A lysine on one of the target's helices stood at the heart of this site, its long side chain flanked by leucine and phenylalanine from the binder. The target was a bacterial acetyltransferase (GNAT) domain protein, and the binder was a helical minibinder of 63 residues.

Target sequence: MWQPPRIETKRLVLREVRLSDKDAVFEYGKKPHISKYTLWEPHETVEDSVDFIEKYAFSNYEQQVPEPFAITLKGDDRLIGCVGCFWVSTKNKCMELAYVLNDDFWGKGIVVEAAQEVVSYCFENFDIERIQCRCKAENIQSERVMQKLGFKYEGLLRNEIYHRGKHWDMKYYSILRSEVK

Starting binder sequence: MITEEEFIAVAKRLIELAQSDDPADRKEAKRLARRALDYSLKAFLEYLQENGAVDVFRIVFGI

The two are predicted to dock like this:
């Protein structure tokens, strides 16, 4: 089965997610405040985290899609978050960036460091012209990440997503192939 | 072991249920997603993409 490559940054190692990561995934996936603005629900048992690995991550790898990379610190193979890109439209040559980080590691620029490498990797290895990223309008932390990555703001889509009993406004950002080196 | 016709019905129902607030509907959506994946990963992802429902995969199994 194809796997995303191992990528090193200044502080991080990005690698494939493994079944041995299930407890590290569950550690933050069970926390309601981490999923406050996401589309997924907090994990209730470690089996939900196994489903994420086996049904979501390994399925994407089978399709040669780099969603997700595991984020680890150099010298410590423990998963602390995920980052990757998945297809929005192969016809329109568009992927979407997604990320999550264990809150014990927030405020250190880790998502920006990891996502910069994933964006570069995706433009180098996939026939894409655009990577988009979006967040619920209230998710200011995610919006700040997009801004720091150099993504350009495109607009607010009002009531675009129905989730958890209400409609959510979604902010859209993107970066184009012509905007990266 | 479901048929292509049964797969289409499963995938259609899954998309409807993934939008629900009801915990029972969310559990059923996860069950249907497992059935759709067991039929064909490629067919499932293509169906979601063709129907503007790529988020459903991440809603049900993502993090």

Every structure and effect on binding here was a computed estimate, presumably a sensible one, and none was measured.

The binder's helix 2 faced target D48, D51 and that lysine, K55, while helix 3 lay against target S59, E62 and Q63. Helix 4 reached target L39, K55, Y56, F86 and R134 before giving way to a short tail. Each mutant of the binder was built on and compared with the current lead, initially this starting design.

The first mutant carried G62D, at a tail glycine that only grazed target W40, H43, F52 and Y56. Predicted affinity decreased, and the binder could not be placed reliably on the target. An aspartate may have been too large or too charged for these aromatic surroundings.

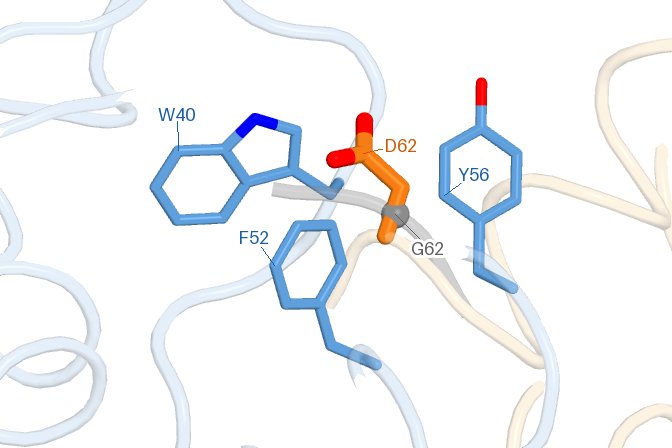
G62D overlaid on the earlier design's pose, with the old residue in gray, the new one in orange and target W40, F52 and Y56 in blue. Each close-up shows one of several predicted models, with close polar atoms joined by dashes; some don't hold up in repeat predictions, and the text doesn't count them.

F61D replaced a helix 4 phenylalanine whose ring rested against target D51 and K55. The mutation was predicted to be harmful, and no dependable model of the complex emerged. It probably cost a broad packing surface while bringing a negative charge close to target D51.

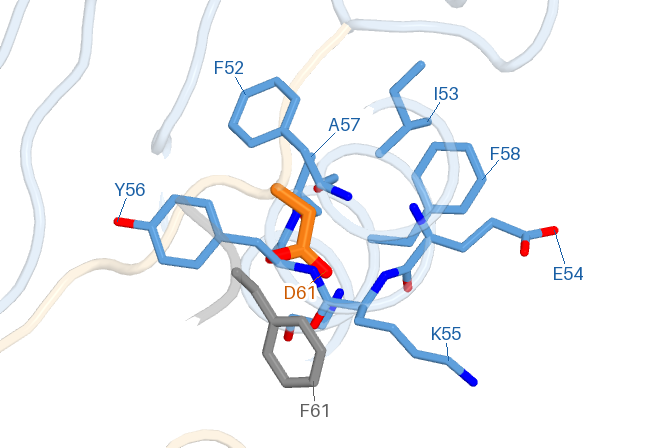
F61D superimposed on the earlier design's pose, with target residues including F52, K55, Y56 and S59.

F61V offered target D51 and K55 a small, branched hydrophobic side chain in place of the same ring. The modelled interaction got weaker. The binder's position was uncertain, but the result suggested that being nonpolar was not enough here, perhaps because valine lacks the broad face of phenylalanine.

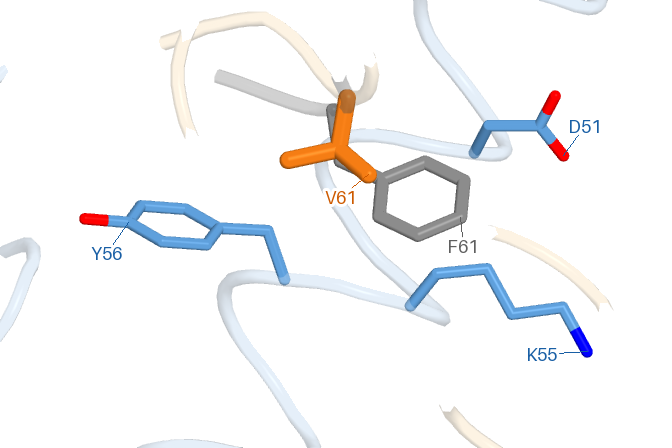
F61V beside target D51, K55 and Y56.

I63E changed the binder's last residue, an isoleucine lying among target Y28, G29, W40, H43 and F52. It was predicted to weaken binding, and the complex became too uncertain to interpret. A carboxylate would likely have had to shed water to enter this largely aromatic pocket, with little to repay the cost.

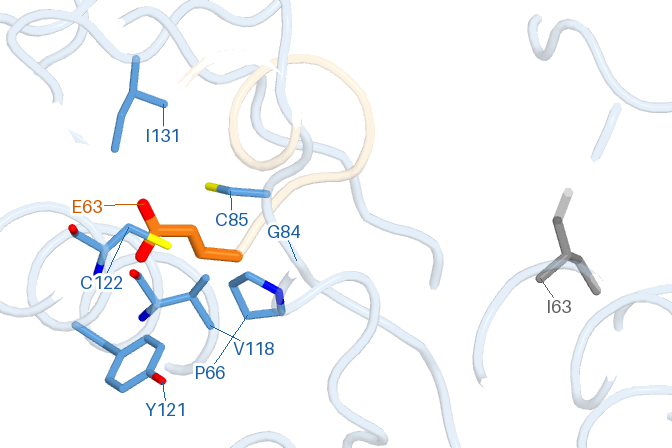
I63E overlaid on the earlier design's pose, with target residues including P66, C85, Y121 and I131.

On helix 2, K30F put an aromatic residue in place of a lysine that formed salt bridges with target D48 and D51. This was predicted to diminish binding, and it left no trustworthy arrangement to inspect. A neutral ring cannot form salt bridges, so it likely suited this acidic patch less well.

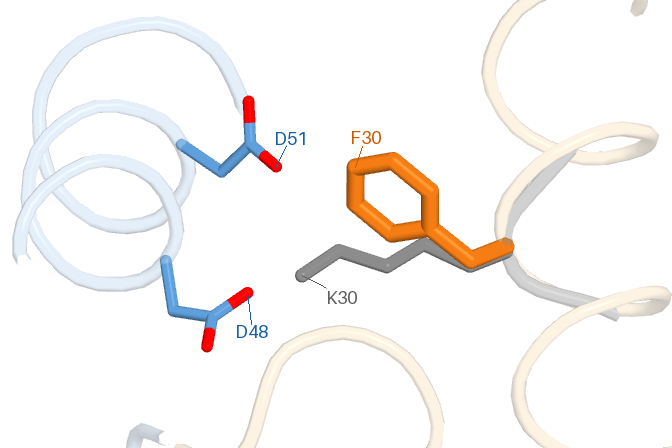
K30F superimposed on the earlier design's pose, with target D48 and D51.

The next mutant combined L45V, at a helix 3 leucine touching target Q63, with D55E, at a helix 4 aspartate that lay against target L39 and paired with target R134. Predicted affinity decreased, with no reliable placement of the binder. Both mutations preserved chemical character while altering length, so reach may have mattered, though neither was tested alone.

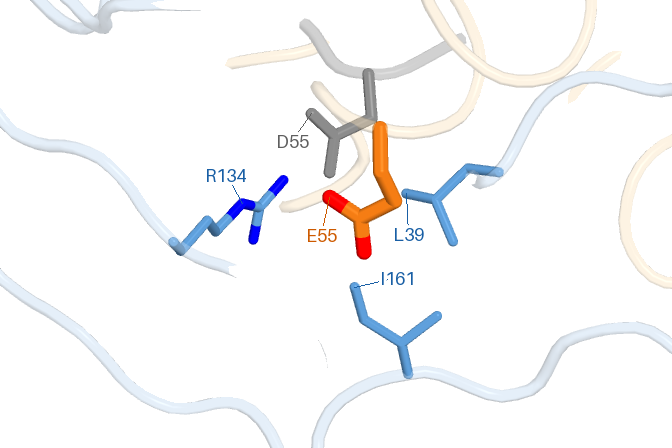
D55E with target L39, R134 and I161.

F61M swapped the ring lying on target D51 and K55 for a long, flexible, nonpolar side chain. The modelled interaction weakened, and the docking was again doubtful. Methionine approaches phenylalanine in size, which hinted that flatness or rigidity counted too.

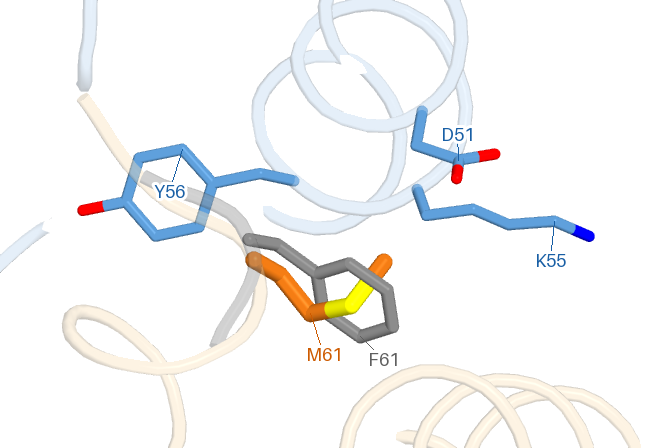
F61M alongside target D51, K55 and Y56.

L37K, at a helix 2 leucine resting on target K55, came together with F61D, at the ring touching target D51 and K55. The pair was predicted to be harmful and gave no credible complex. Placing lysine beside lysine could have added repulsion, but F61D had already lowered predicted affinity alone, so the share of L37K was unknown.

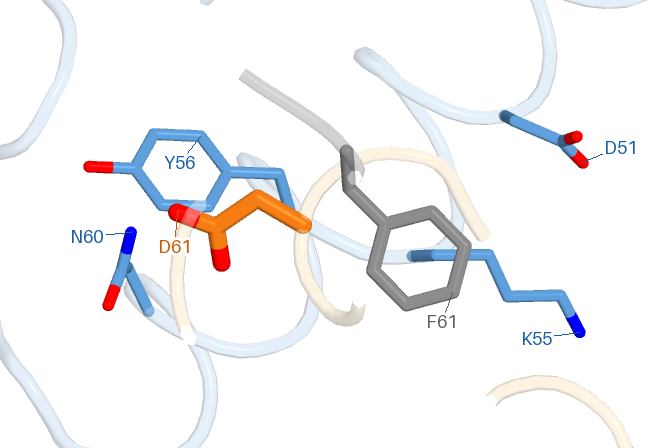
F61D overlaid on the earlier design's pose, with target D51, K55, Y56 and N60.

I63G removed the terminal side chain that touched target Y28, G29, W40, H43 and F52. Predicted affinity increased sharply, and this mutant became the current lead. The backbone of binder G63 now made a hydrogen bond to target Y28, that of binder G62 made one to target H43, and binder F57 gained contact with target S59. The small, flexible glycine probably let the tail settle where its main chain could bond. A side chain with many neighbours is not necessarily a comfortable fit.

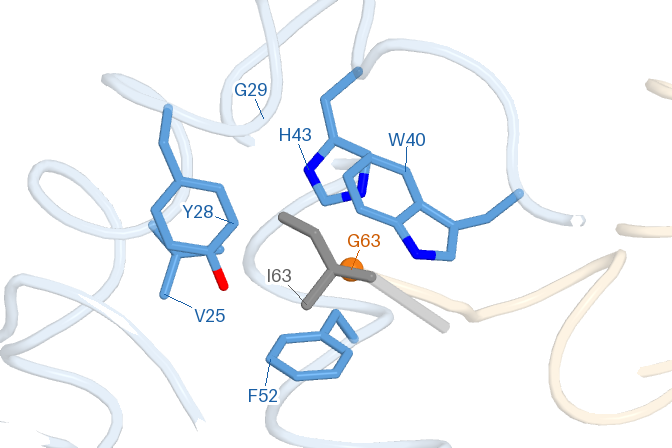
I63G among target V25, Y28, G29, W40, H43 and F52.

With G63 in place, R35L altered a helix 2 arginine that had no lasting contact with the target. The mutation was predicted to be harmless, leaving binding about the same, and it was not kept. The leucine did not engage the target either, consistent with a position outside the interface.

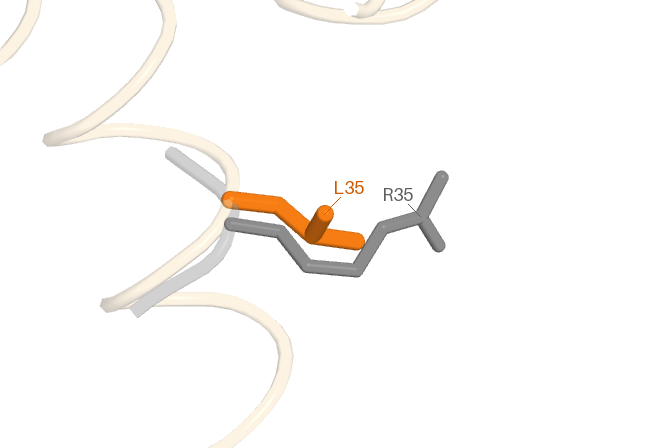
R35L, with no target residue near enough to show.

D38Y, at a helix 2 aspartate without a stable target contact, was paired with G63V, at the glycine whose backbone bonded to target Y28. The modelled interaction got much weaker, and the binder's placement became unreliable. Valine may have brought back the branched bulk that isoleucine had presented, although the new tyrosine could also have been responsible.

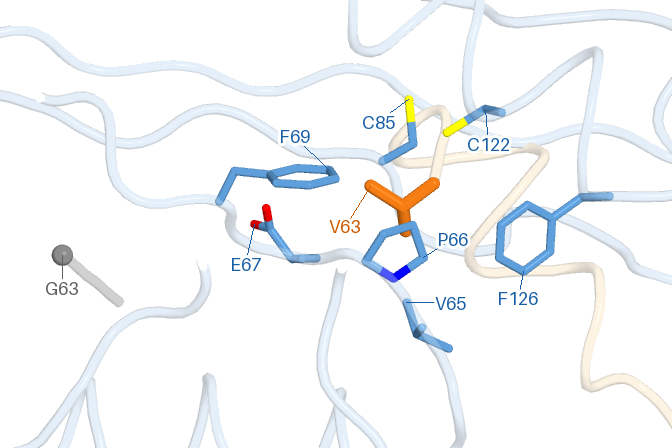
G63V superimposed on the earlier design's pose, with target residues including P66, E67, F69 and F126.

A11M and A33L enlarged two alanines, on helices 1 and 2, neither of which consistently touched the target. Together they were predicted to strengthen binding, and both joined G63 in the current lead. The new side chains made no steady target contact either, but the interface shifted. Binder Q49 now rested on target V88 and formed hydrogen bonds to the side chain and backbone of target T90, while binder K30 let go of target D51 and binder L37 left target K55. The larger residues may have adjusted how the binder's helices sat together, though their separate effects were unknown.

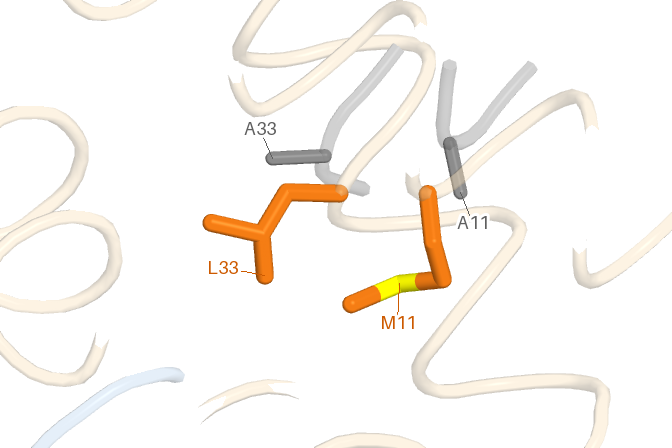
A11M and A33L, with no target residue close enough to appear.

Another mutant joined R26M, at a helix 2 arginine that just brushed target E41, to F61D, at the ring against target D51 and K55. Predicted affinity fell steeply, and no convincing complex remained. Given its effect alone, F61D was the likelier cause.

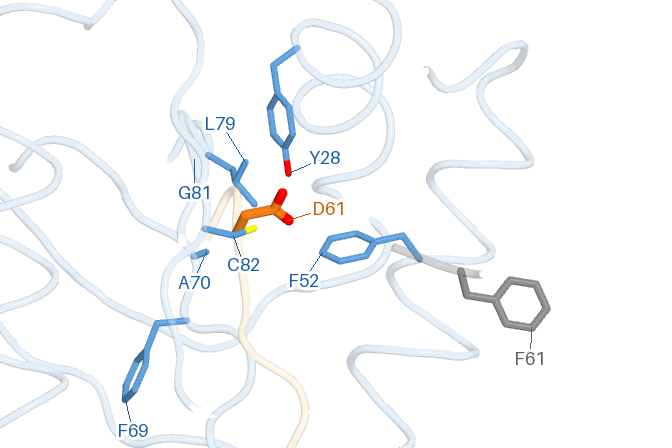
F61D overlaid on the earlier design's pose, with target residues including Y28, F52, F69 and L79.

R26E reversed the charge of that arginine near target E41, while L41M changed a helix 3 leucine lying against target S59, E62 and Q63. This combination was predicted to diminish binding greatly. The methionine kept the same partners and the glutamate had no steady ones, so the contacts did not explain the loss. Repulsion from target E41 or an awkward methionine fit were both possible.

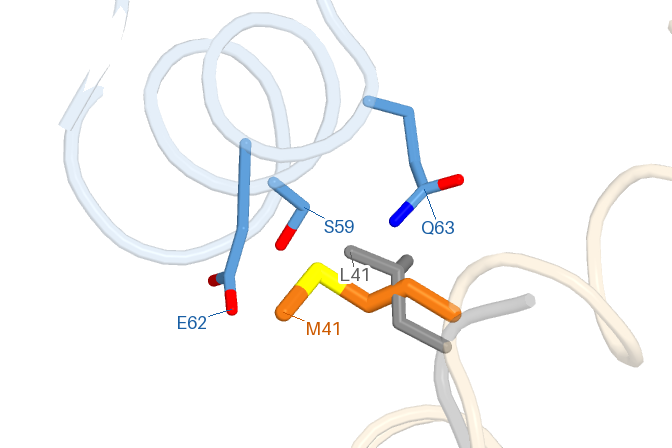
L41M against target S59, E62 and Q63.

F61H put a smaller, more polar ring where phenylalanine met target D51 and K55. It was predicted to be very harmful. The histidine still touched both residues, and binder D21 gained packing against target G165, but binder R34 lost its salt bridge to target D51 and binder Q49 lost a hydrogen bond to target T90. A ring alone was apparently insufficient, and the nonpolar surface of phenylalanine may have helped seat the wider interface.

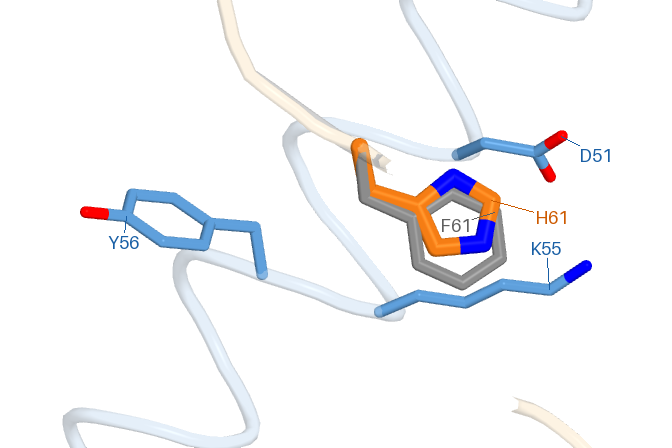
F61H next to target D51, K55 and Y56.

R34K, at the helix 2 arginine paired with target D51, was combined with F61I, at the ring contacting target D51 and K55. The modelled interaction got weaker. Binder K34 kept the salt bridge and touched target K55, while I61 kept the old partners and added target Y56. Binder K30 and L37 regained target D51 and K55, respectively, but Q49 lost a hydrogen bond to target T90 and F57 parted from target S59. Losing the phenylalanine plausibly outweighed the added contacts, though R34K was never tested separately.

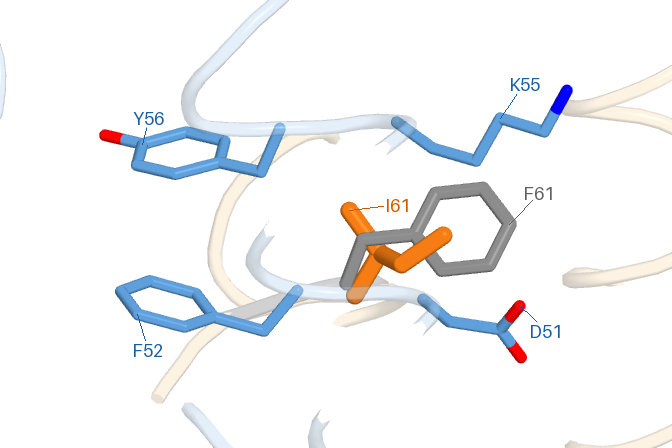
F61I with target D51, F52, K55 and Y56.

L41V shortened the leucine that lay against target S59, E62 and Q63. The mutation was predicted to boost binding and was carried into the current lead. Valine kept all those partners, binder K42 reached target Q63, and binder R34 and L37 settled against target K55, although binder R58 gave up a salt bridge with target E96. The compact side chain may have allowed helices 2 and 3 to sit closer to the target helix.

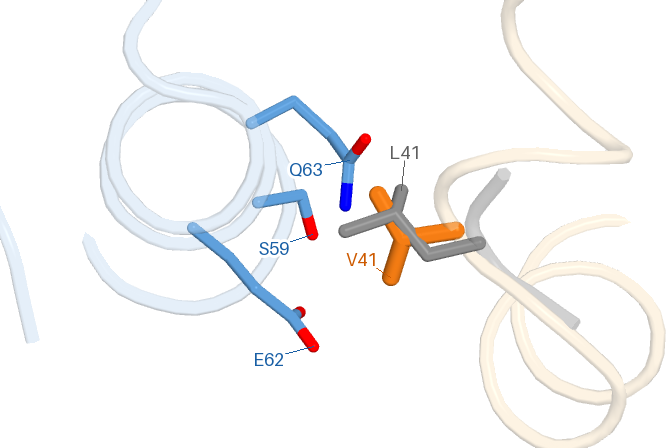
L41V facing target S59, E62 and Q63.

G63P placed proline at the terminal glycine whose backbone bonded to target Y28. Predicted affinity decreased. Proline rested against target Y28 and F52, and binder R58 recovered its salt bridge with target E96, but the hydrogen bond to target Y28 was gone. The rigid ring probably kept the tail from taking the shape that glycine allowed.

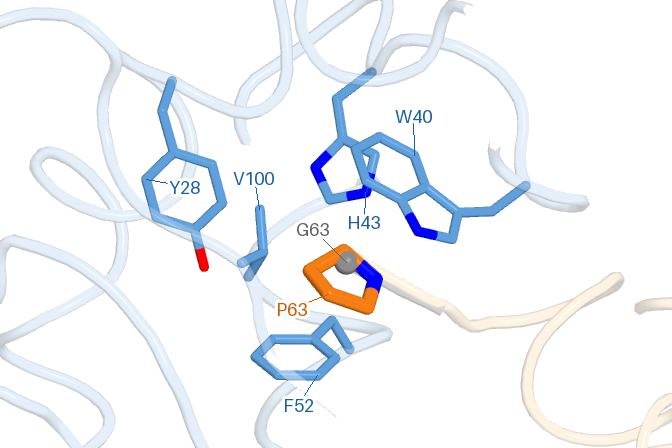
G63P among target Y28, W40, H43, F52 and V100.

The best design overall carried A11M, A33L, L41V and I63G. Its predicted binding was far stronger than that of the starting design, and its interface was modelled with confidence.

Final binder sequence: MITEEEFIAVMKRLIELAQSDDPADRKEAKRLLRRALDYSVKAFLEYLQENGAVDVFRIVFGG

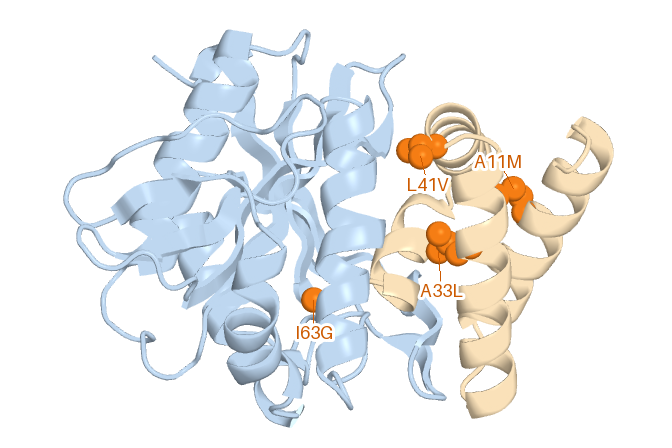
The whole final complex, with the target in pale blue, the binder in pale orange and the side chains that differ from the start as orange spheres.

Against this target, the predictions favored a binder that surrounded target K55 with nonpolar side chains, supplied by L37, F57 and F61. Binder position 61 did best with phenylalanine, as acidic, aliphatic and polar aromatic replacements all came with lower predicted affinity. Next to this cluster, positive charges at binder positions 30 and 34 matched target D48 and D51. In the tail, the models preferred glycine at positions 62 and 63, with backbone hydrogen bonds to target H43 and Y28.

On helix 3, a compact valine was favored at position 41, facing target S59, E62 and Q63. Binder K42 and L45 also met target Q63, and Q49 reached target V88 and T90, contacts that appeared when methionine and leucine together filled binder positions 11 and 33. The remaining interface came from binder D55 pairing with target R134, R58 lying on target Y56 and F86, I59 on target L39, and D21 at target R164 and G165, although none of these was mutated alone. The predictions argued against replacing F61, giving up the lysine at position 30, or putting acidic, bulky or rigid residues in the tail.